# Mutating a nanobody against Nocardia methionine–tRNA ligase

The target is methionine–tRNA ligase from Nocardia.

Target sequence, possibly a single domain: MIEIDDFTKIDIRVGTVVECTEIAGSHSILRLTVDFGDGVSRTVLSGLKKLYSPADLLGYSFAFIVNLRPRVMMGQESQGMMLTIESDPPALLPVSPEIAPGSRLL

Starting nanobody, numbered sequentially along the chain: QVQLQESGGGLVQAGGSLRLSCAASGSIDNILRMGWYRQAPGKEREFVAAIRNDGSTRYADSVKGRFTISRDNAKNTVYLQMNSLKPEDTAVYYCAVLILDGFYEYYWGQGTQVTVSS

Here is the predicted structure of the unmutated complex.
Amino acid sequence: MIEIDDFTKIDIRVGTVVECTEIAGSHSILRLTVDFGDGVSRTVLSGLKKLYSPADLLGYSFAFIVNLRPRVMMGQESQGMMLTIESDPPALLPVSPEIAPGSRLL
Amino acid sequence: QVQLQESGGGLVQAGGSLRLSCAASGSIDNILRMGWYRQAPGKEREFVAAIRNDGSTRYADSVKGRFTISRDNAKNTVYLQMNSLKPEDTAVYYCAVLILDGFYEYYWGQGTQVTVSS
């Protein structure tokens, strides 16, 4: 059980994927460049390569946790985490294109 | 950085059995789920079975009752016992590990061929 103050520590924002590339030497990781509005973008790594293609992600908006401690993988720093549905296979959770990048989730 | 070592694939006659193994090593402290997917030629990769860190299991309808997934937590190894094999089970079987360690990541094995002859 958590308190409401624990939840409010989590910063979740709408981001639009504006770039999606592979990382050399990785068969599982996609490198996303995610626009959060106001000239703010971040690199987000995701292990979805075998499940989804760039066409499934590029140009679409999703929810991201943006205040996790950055992690380095394959020489790349990941500055957030895309929220997905834990199903079999994992499902994407797209955000309507009318919603501005940078919008908070509550 | 997770490494997956699969074993146990091969050729078997219809009605036979195989047991697949997949050992995970490396940065594995935050494994949420281990499982198996398969891919037949010309088809998309499909879910077979998964086991969560709490021991709960899920199976694709096509394998339910014939396949059993289990996990040895001390060895970070997942097993797939495949009984009553059918020719339509022929595929490359991929171990899949879901880790949450600063981001969600699905790690995939190289795959092991399972061929079921009639």
């Amino acid at each position: 059980m958590i308190e409401i103050d624990d939840f409010t520590k989590i910063d979740i924002r709408v981001g639009t994927v504006v770039e999606c590339t592979e990382i050399a030497g990785s068969h599982s990781i996609l490198r996303l460049t995610v626009d959060f509005g106001d000239g703010v973008s971040r690199t987000v790594l995701s292990g979805l390569k075998k499940l989804y293609s760039p066409a499934d992600l590029l140009g679409y908006s999703f929810a991201f946790i943006v205040n996790l401690r950055p992690r380095v993988m394959m020489g790349q720093e990941s500055q957030g985490m895309m929220l997905t549905i834990e199903s079999d296979p994992p499902a994407l959770l797209p955000v309507s294109p009318e919603i501005a990048p940078g919008s908070r989730l509550l | 950085q997770v490494q997956l070592q699969e074993s146990g694939g091969g050729l078997v006659q219809a009605g036979g059995s195989l047991r697949l193994s997949c050992a995970a090593s490396g940065s594995i402290d935050n494994i949420l789920r281990m499982g198996w997917y398969r891919q037949a030629p010309g088809k998309e990769r499909e879910f077979v079975a998964a086991i969560r860190n709490d021991g709960s299991t899920r199976y694709a309808d096509s394998v339910k009752g014939r396949f059993t997934i289990s996990r040895d937590n001390a060895k970070n190894t997942v097993y797939l016992q495949m009984n009553s094999l059918k020719p339509e089970d022929t595929a490359v079987y991929y171990c899949a590990v879901l880790i949450l360690d600063g981001f969600y990541e699905y790690y995939w094995g190289q795959g092991t061929q399972v061929t079921v002859s009639s």

All structures and changes in binding below come from computation, not from measurement.

## 1. Y104N

With Y104N, predicted binding comes out stronger than for the starting design. The new asparagine, in the binder's CDR3 loop, rests against target M81 and hydrogen-bonds to the backbone of target M82. The starting design cannot be placed reliably on the target, so what the tyrosine did is unknown. Y104N is carried forward.

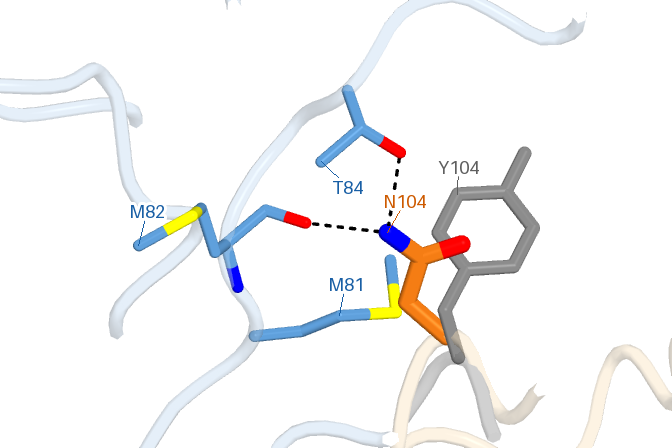
Y104N beside target M81, M82 and T84, with the old side chain gray, the new one orange and target residues blue. Dashes in these pictures mark polar contacts in a single prediction; a bond that most other predictions lack is treated as absent in the text.

## 2. G102A

The G102A mutant is predicted to bind about as well as the best design so far. Like glycine, alanine at this CDR3 position only grazes the target around R71, G80 and M81. Neighboring contacts are traded: binder E105 gains a hydrogen bond to target S28, while the backbone of binder D101 loses one to target R71. Glycine stays.

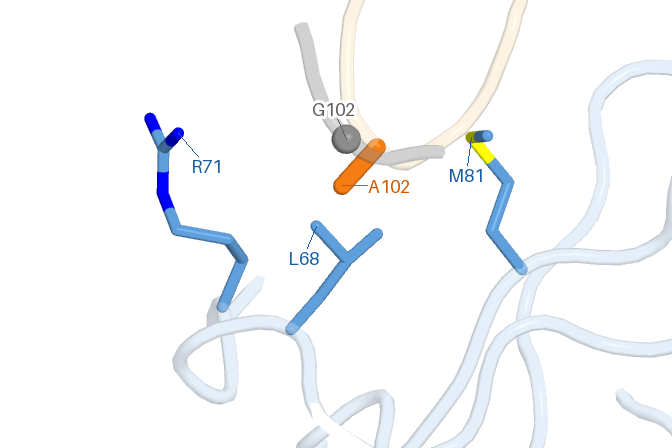
G102A near target L68, R71 and M81.

## 3. R33Y and R58Y

Compared with the best design so far, R33Y and R58Y together produce far looser predicted binding. R33 in CDR1 forms salt bridges with target E86 and D88, and R58 in CDR2 also pairs with D88. With two tyrosines, the binder has no reliable placement. Losing positive charge opposite this acidic patch is the likely cause, though the two mutations cannot be judged separately. Both arginines stay.

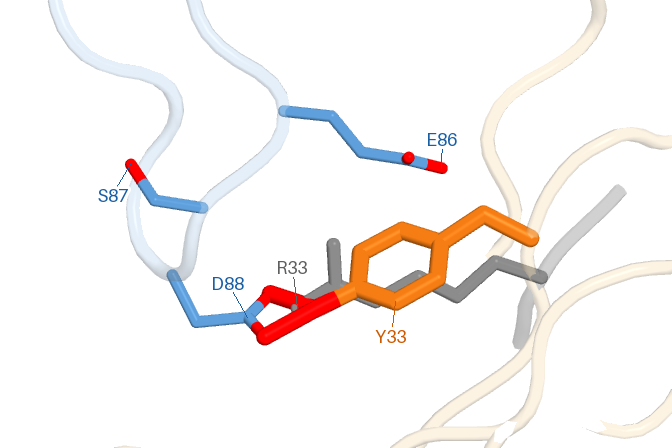
R33Y with target E86, S87 and D88.

## 4. L32Y

The binder bearing L32Y is expected to stick about as well as the best design so far. Leucine in CDR1 only brushes target E86, whereas tyrosine lies against it and forms a hydrogen bond. Losses elsewhere, including hydrogen bonds to target M82 and S28, may cancel that gain. The mutation is set aside.

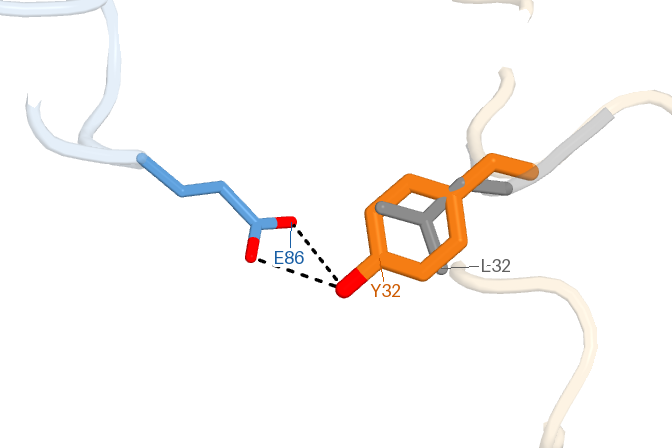
L32Y next to target E86.

## 5. Y107H

Once Y107H is in the sequence, computed affinity is essentially unchanged. This CDR3 tyrosine makes only glancing contact with target S28 and M73, and histidine finds no steady partner, so there seems to be little to lose or gain. Y107H is not kept.

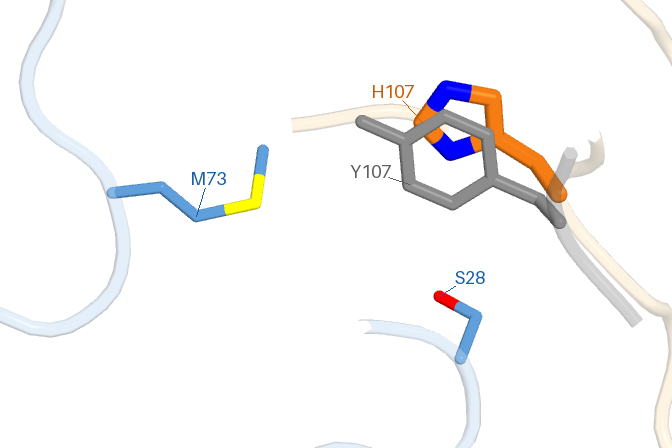
Y107H with target S28 and M73.

## 6. E105Q and Y107D

With E105Q and Y107D, predicted binding comes out far stronger than for the best design so far. In CDR3, Q105 keeps glutamate's contact with target I29, adds one with M73 and hydrogen-bonds to S28. D107 replaces a loosely engaged tyrosine, forming a salt bridge with target K50 and a hydrogen bond with target H27. The binder's Q1 also gains hydrogen bonds to target G25 and H27.

In effect, a negative charge moves along the loop to where a lysine can meet it. This mutant alone cannot divide the credit, and both mutations are carried forward.

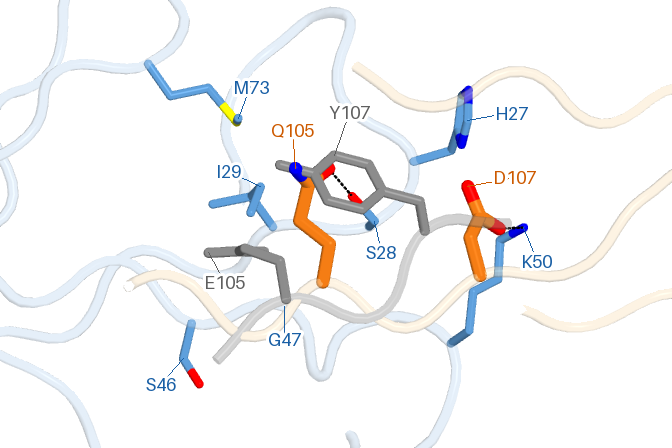
E105Q and Y107D among target H27, S28, I29, K50 and M73.

## 7. D107S

The D107S mutant is predicted to bind far worse than the best design so far. Serine holds neither target K50 nor H27, and binder Q1 loses its hydrogen bonds. Target K50 also ends up near binder R45, another positive charge. Since Q105 is still present, this shows that D107 matters in its own right, probably through its charge. Aspartate stays.

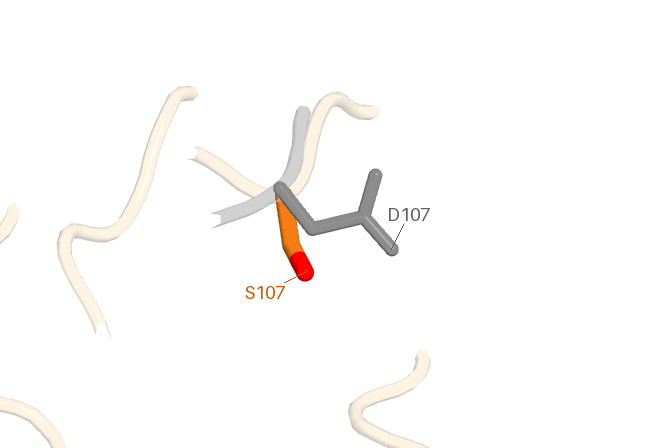
D107S, with the old binder laid onto the new pose and no target residue close enough to draw.

## 8. G102F

Compared with the best design so far, G102F produces looser modelled binding. The ring presses against target L68, R71, S78 and G80, in a region glycine only skims. However, binder D101 loses its backbone hydrogen bond to target R71, and binder N104 comes away from target M81. The bulky ring may make its contacts at the expense of the loop's overall fit. It is dropped.

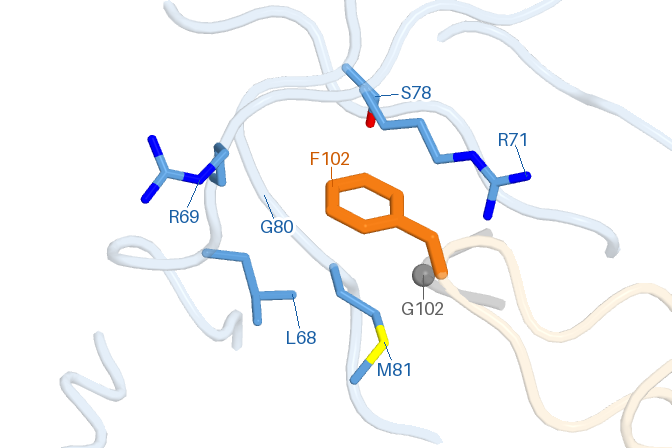
G102F among target L68, R69, R71, S78, G80 and M81.

## 9. R52Y

The binder bearing R52Y is expected to stick less well than the best design so far. R52 in CDR2 lies against target E86 and forms a salt bridge with it, while tyrosine hardly reaches E86 or D88. The acidic patch again appears to prefer a positive partner, and R52 stays.

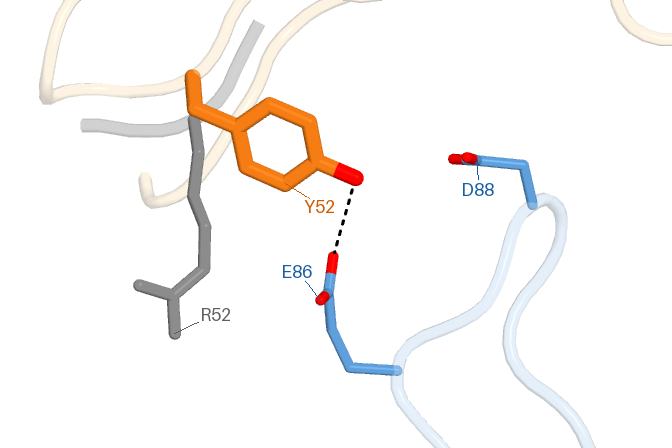
R52Y opposite target E86 and D88.

## 10. Y106F

Once Y106F is in the sequence, predicted affinity is higher than for the best design so far. Both CDR3 residues make a backbone-to-backbone hydrogen bond with target G47 and sit against target L51 and P90. Only tyrosine also contacts target P89. Removing the hydroxyl may suit this nonpolar surface, but the contacts themselves do not explain the gain. Y106F is carried forward.

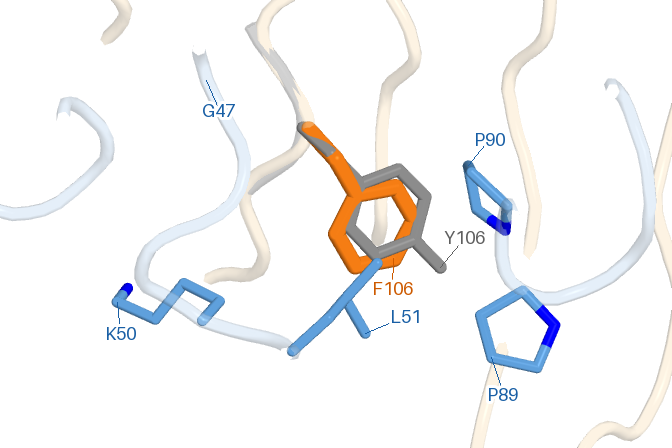
Y106F with target G47, K50, L51, P89 and P90.

## 11. D101L

With D101L, computed binding comes out weaker than for the best design so far. Leucine in CDR3 leans on target R71 but lacks the backbone hydrogen bond that aspartate makes to it. Binder Q1 also loses part of its hold on target H27. An acidic residue may be the better neighbor for that arginine, and D101 stays.

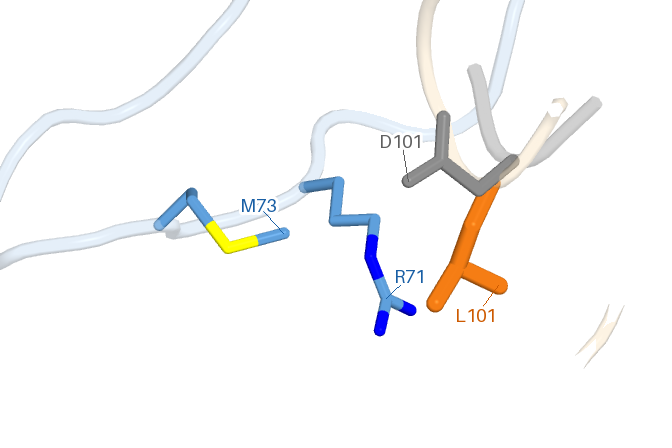
D101L near target R71 and M73.

## 12. R33N and D101L

The mutant with R33N and D101L is predicted to bind worse than the best design so far. Short, neutral N33 gives up the salt bridges to target E86 and D88, and L101 only grazes target R71. D101L is already unfavorable alone, so the cost of R33N is uncertain. Neither is kept.

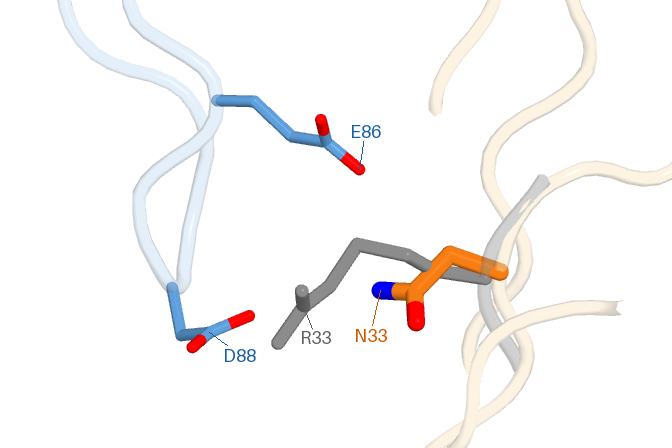
R33N opposite target E86 and D88.

## 13. L98I

Compared with the best design so far, L98I produces roughly equivalent predicted binding. Leucine and isoleucine at this CDR3 position both rest on target P90, suggesting that either hydrophobic shape will serve. Leucine stays.

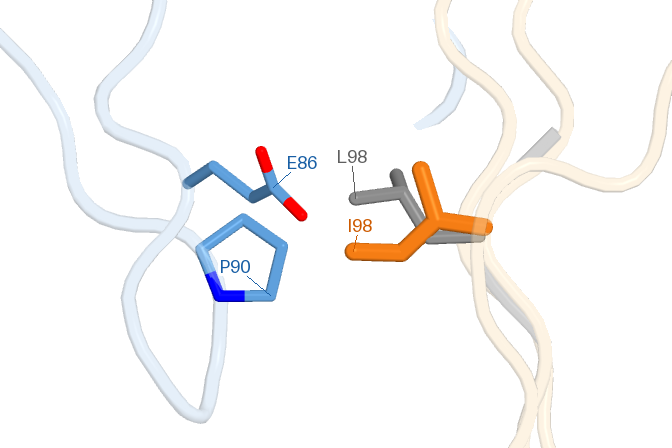
L98I with target E86 and P90.

## 14. L32D and A50L

The binder bearing L32D and A50L is expected to stick less well than the best design so far. L32 lies against target E86, so aspartate there brings two negative charges together. In CDR2, L50 makes fuller contact with target D88 than alanine does. Repulsion is a plausible cause, though crowding a charged group with leucine could also contribute. Both are dropped.

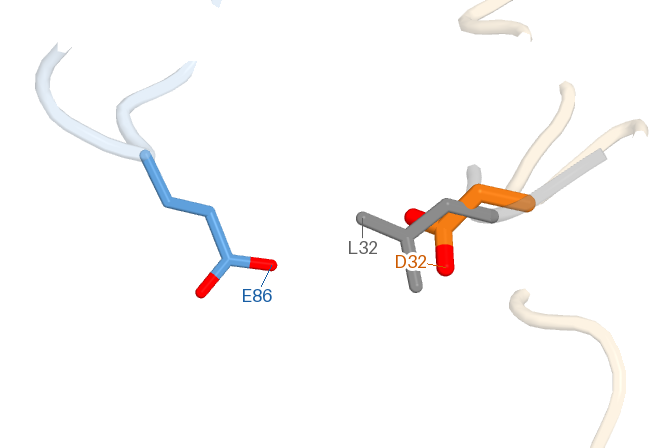
L32D next to target E86.

## 15. G102S and F106Y

Once G102S and F106Y are in the sequence, computed affinity is lower than for the best design so far. Serine, like glycine, touches the target only lightly, and binder D101 loses its backbone hydrogen bond to target R71. Y106 regains target P89 but reverses an earlier improvement, so serine need not be responsible. Neither is kept.

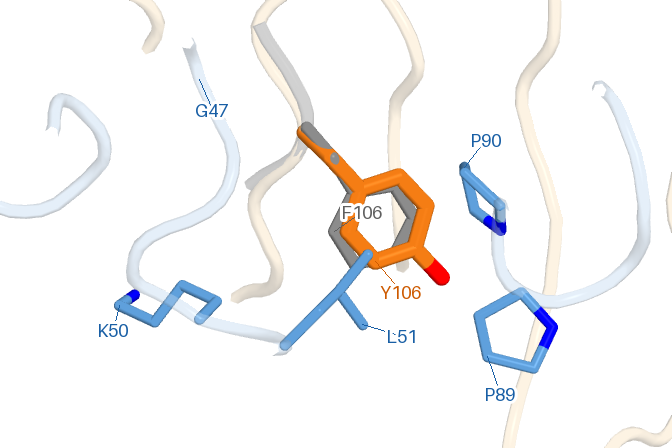
F106Y with target G47, K50, L51, P89 and P90.

## 16. R58K and G102A

With R58K and G102A, predicted binding comes out weaker than for the best design so far. Lysine preserves the salt bridge to target D88 but not arginine's close packing. A102 meets target R71, and binder D101 trades its backbone hydrogen bond to R71 for a salt bridge. G102A made little difference in an earlier design, which points toward R58K without isolating it. Both are set aside.

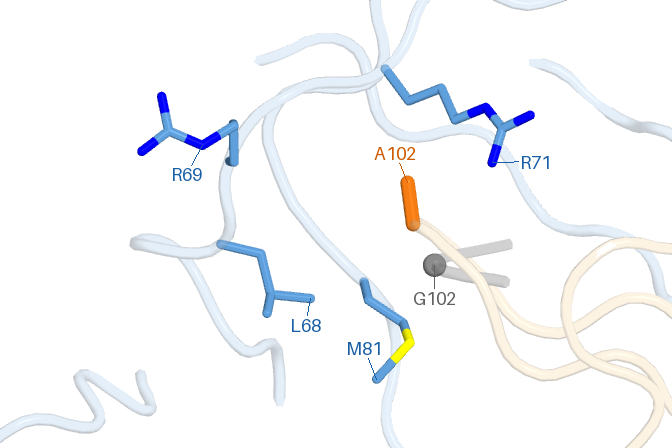
G102A near target L68, R69, R71 and M81.

## 17. G102N

The G102N mutant is predicted to bind about as well as the best design so far. Asparagine reaches further than glycine, settling against target R71 and hydrogen-bonding to the backbone of target R69. Binder D101 again loses its backbone bond to R71, which may offset the gain. Glycine stays.

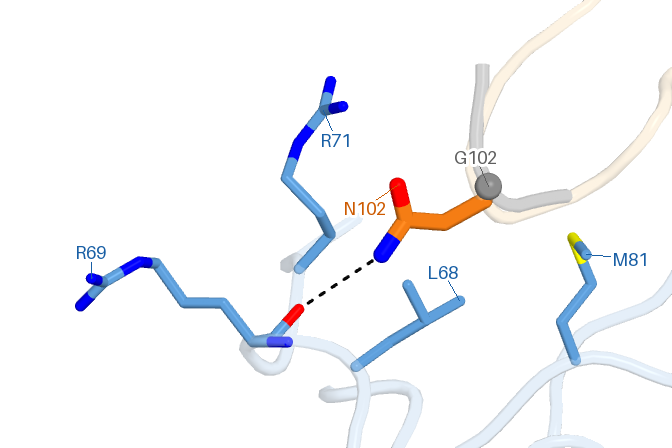
G102N near target L68, R69, R71 and M81.

## What this target wants from a binder

The best design overall carries Y104N, E105Q, Y106F and Y107D. It is predicted to bind far better than the starting nanobody, with a confidently modelled interface.

Final sequence: QVQLQESGGGLVQAGGSLRLSCAASGSIDNILRMGWYRQAPGKEREFVAAIRNDGSTRYADSVKGRFTISRDNAKNTVYLQMNSLKPEDTAVYYCAVLILDGFNQFDWGQGTQVTVSS

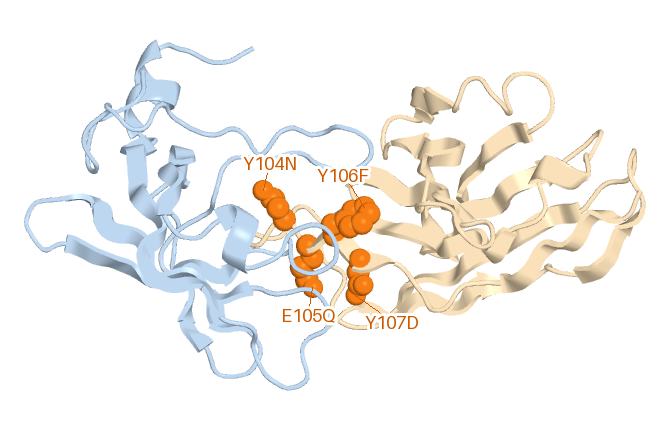
The whole final complex, with the target pale blue, the binder pale orange and side chains that differ from the start as orange spheres.

The predictions favor complementary charges in two places. Binder arginines at 33, 52 and 58 meet target E86 and D88, while an aspartate at binder position 107 engages target K50 and H27.

They also favor nonpolar and aromatic packing. Binder F103 lies against target I29, L45, R71, M73 and S78, and binder F106 against target L51 and P90, with both backbones hydrogen-bonded to target G47. Leucine or isoleucine at 98 covers target P90. From the binder's framework, Y37, F47 and W108 add packing and Q1 adds hydrogen bonds, although these, like F103, are never varied here.

Neutral amides are favored at binder positions 104 and 105. Q105 hydrogen-bonds to target S28, though its benefit is seen only alongside D107. N104 improves on tyrosine, even though its early contacts are not prominent in the final complex.

The predictions argue against replacing the binder's interface arginines with tyrosine, and against serine at 107, leucine at 101, tyrosine at 106 and probably an acid at 32. Position 102 tolerates glycine, alanine or asparagine, but phenylalanine lowers predicted affinity despite making closer contact with the target.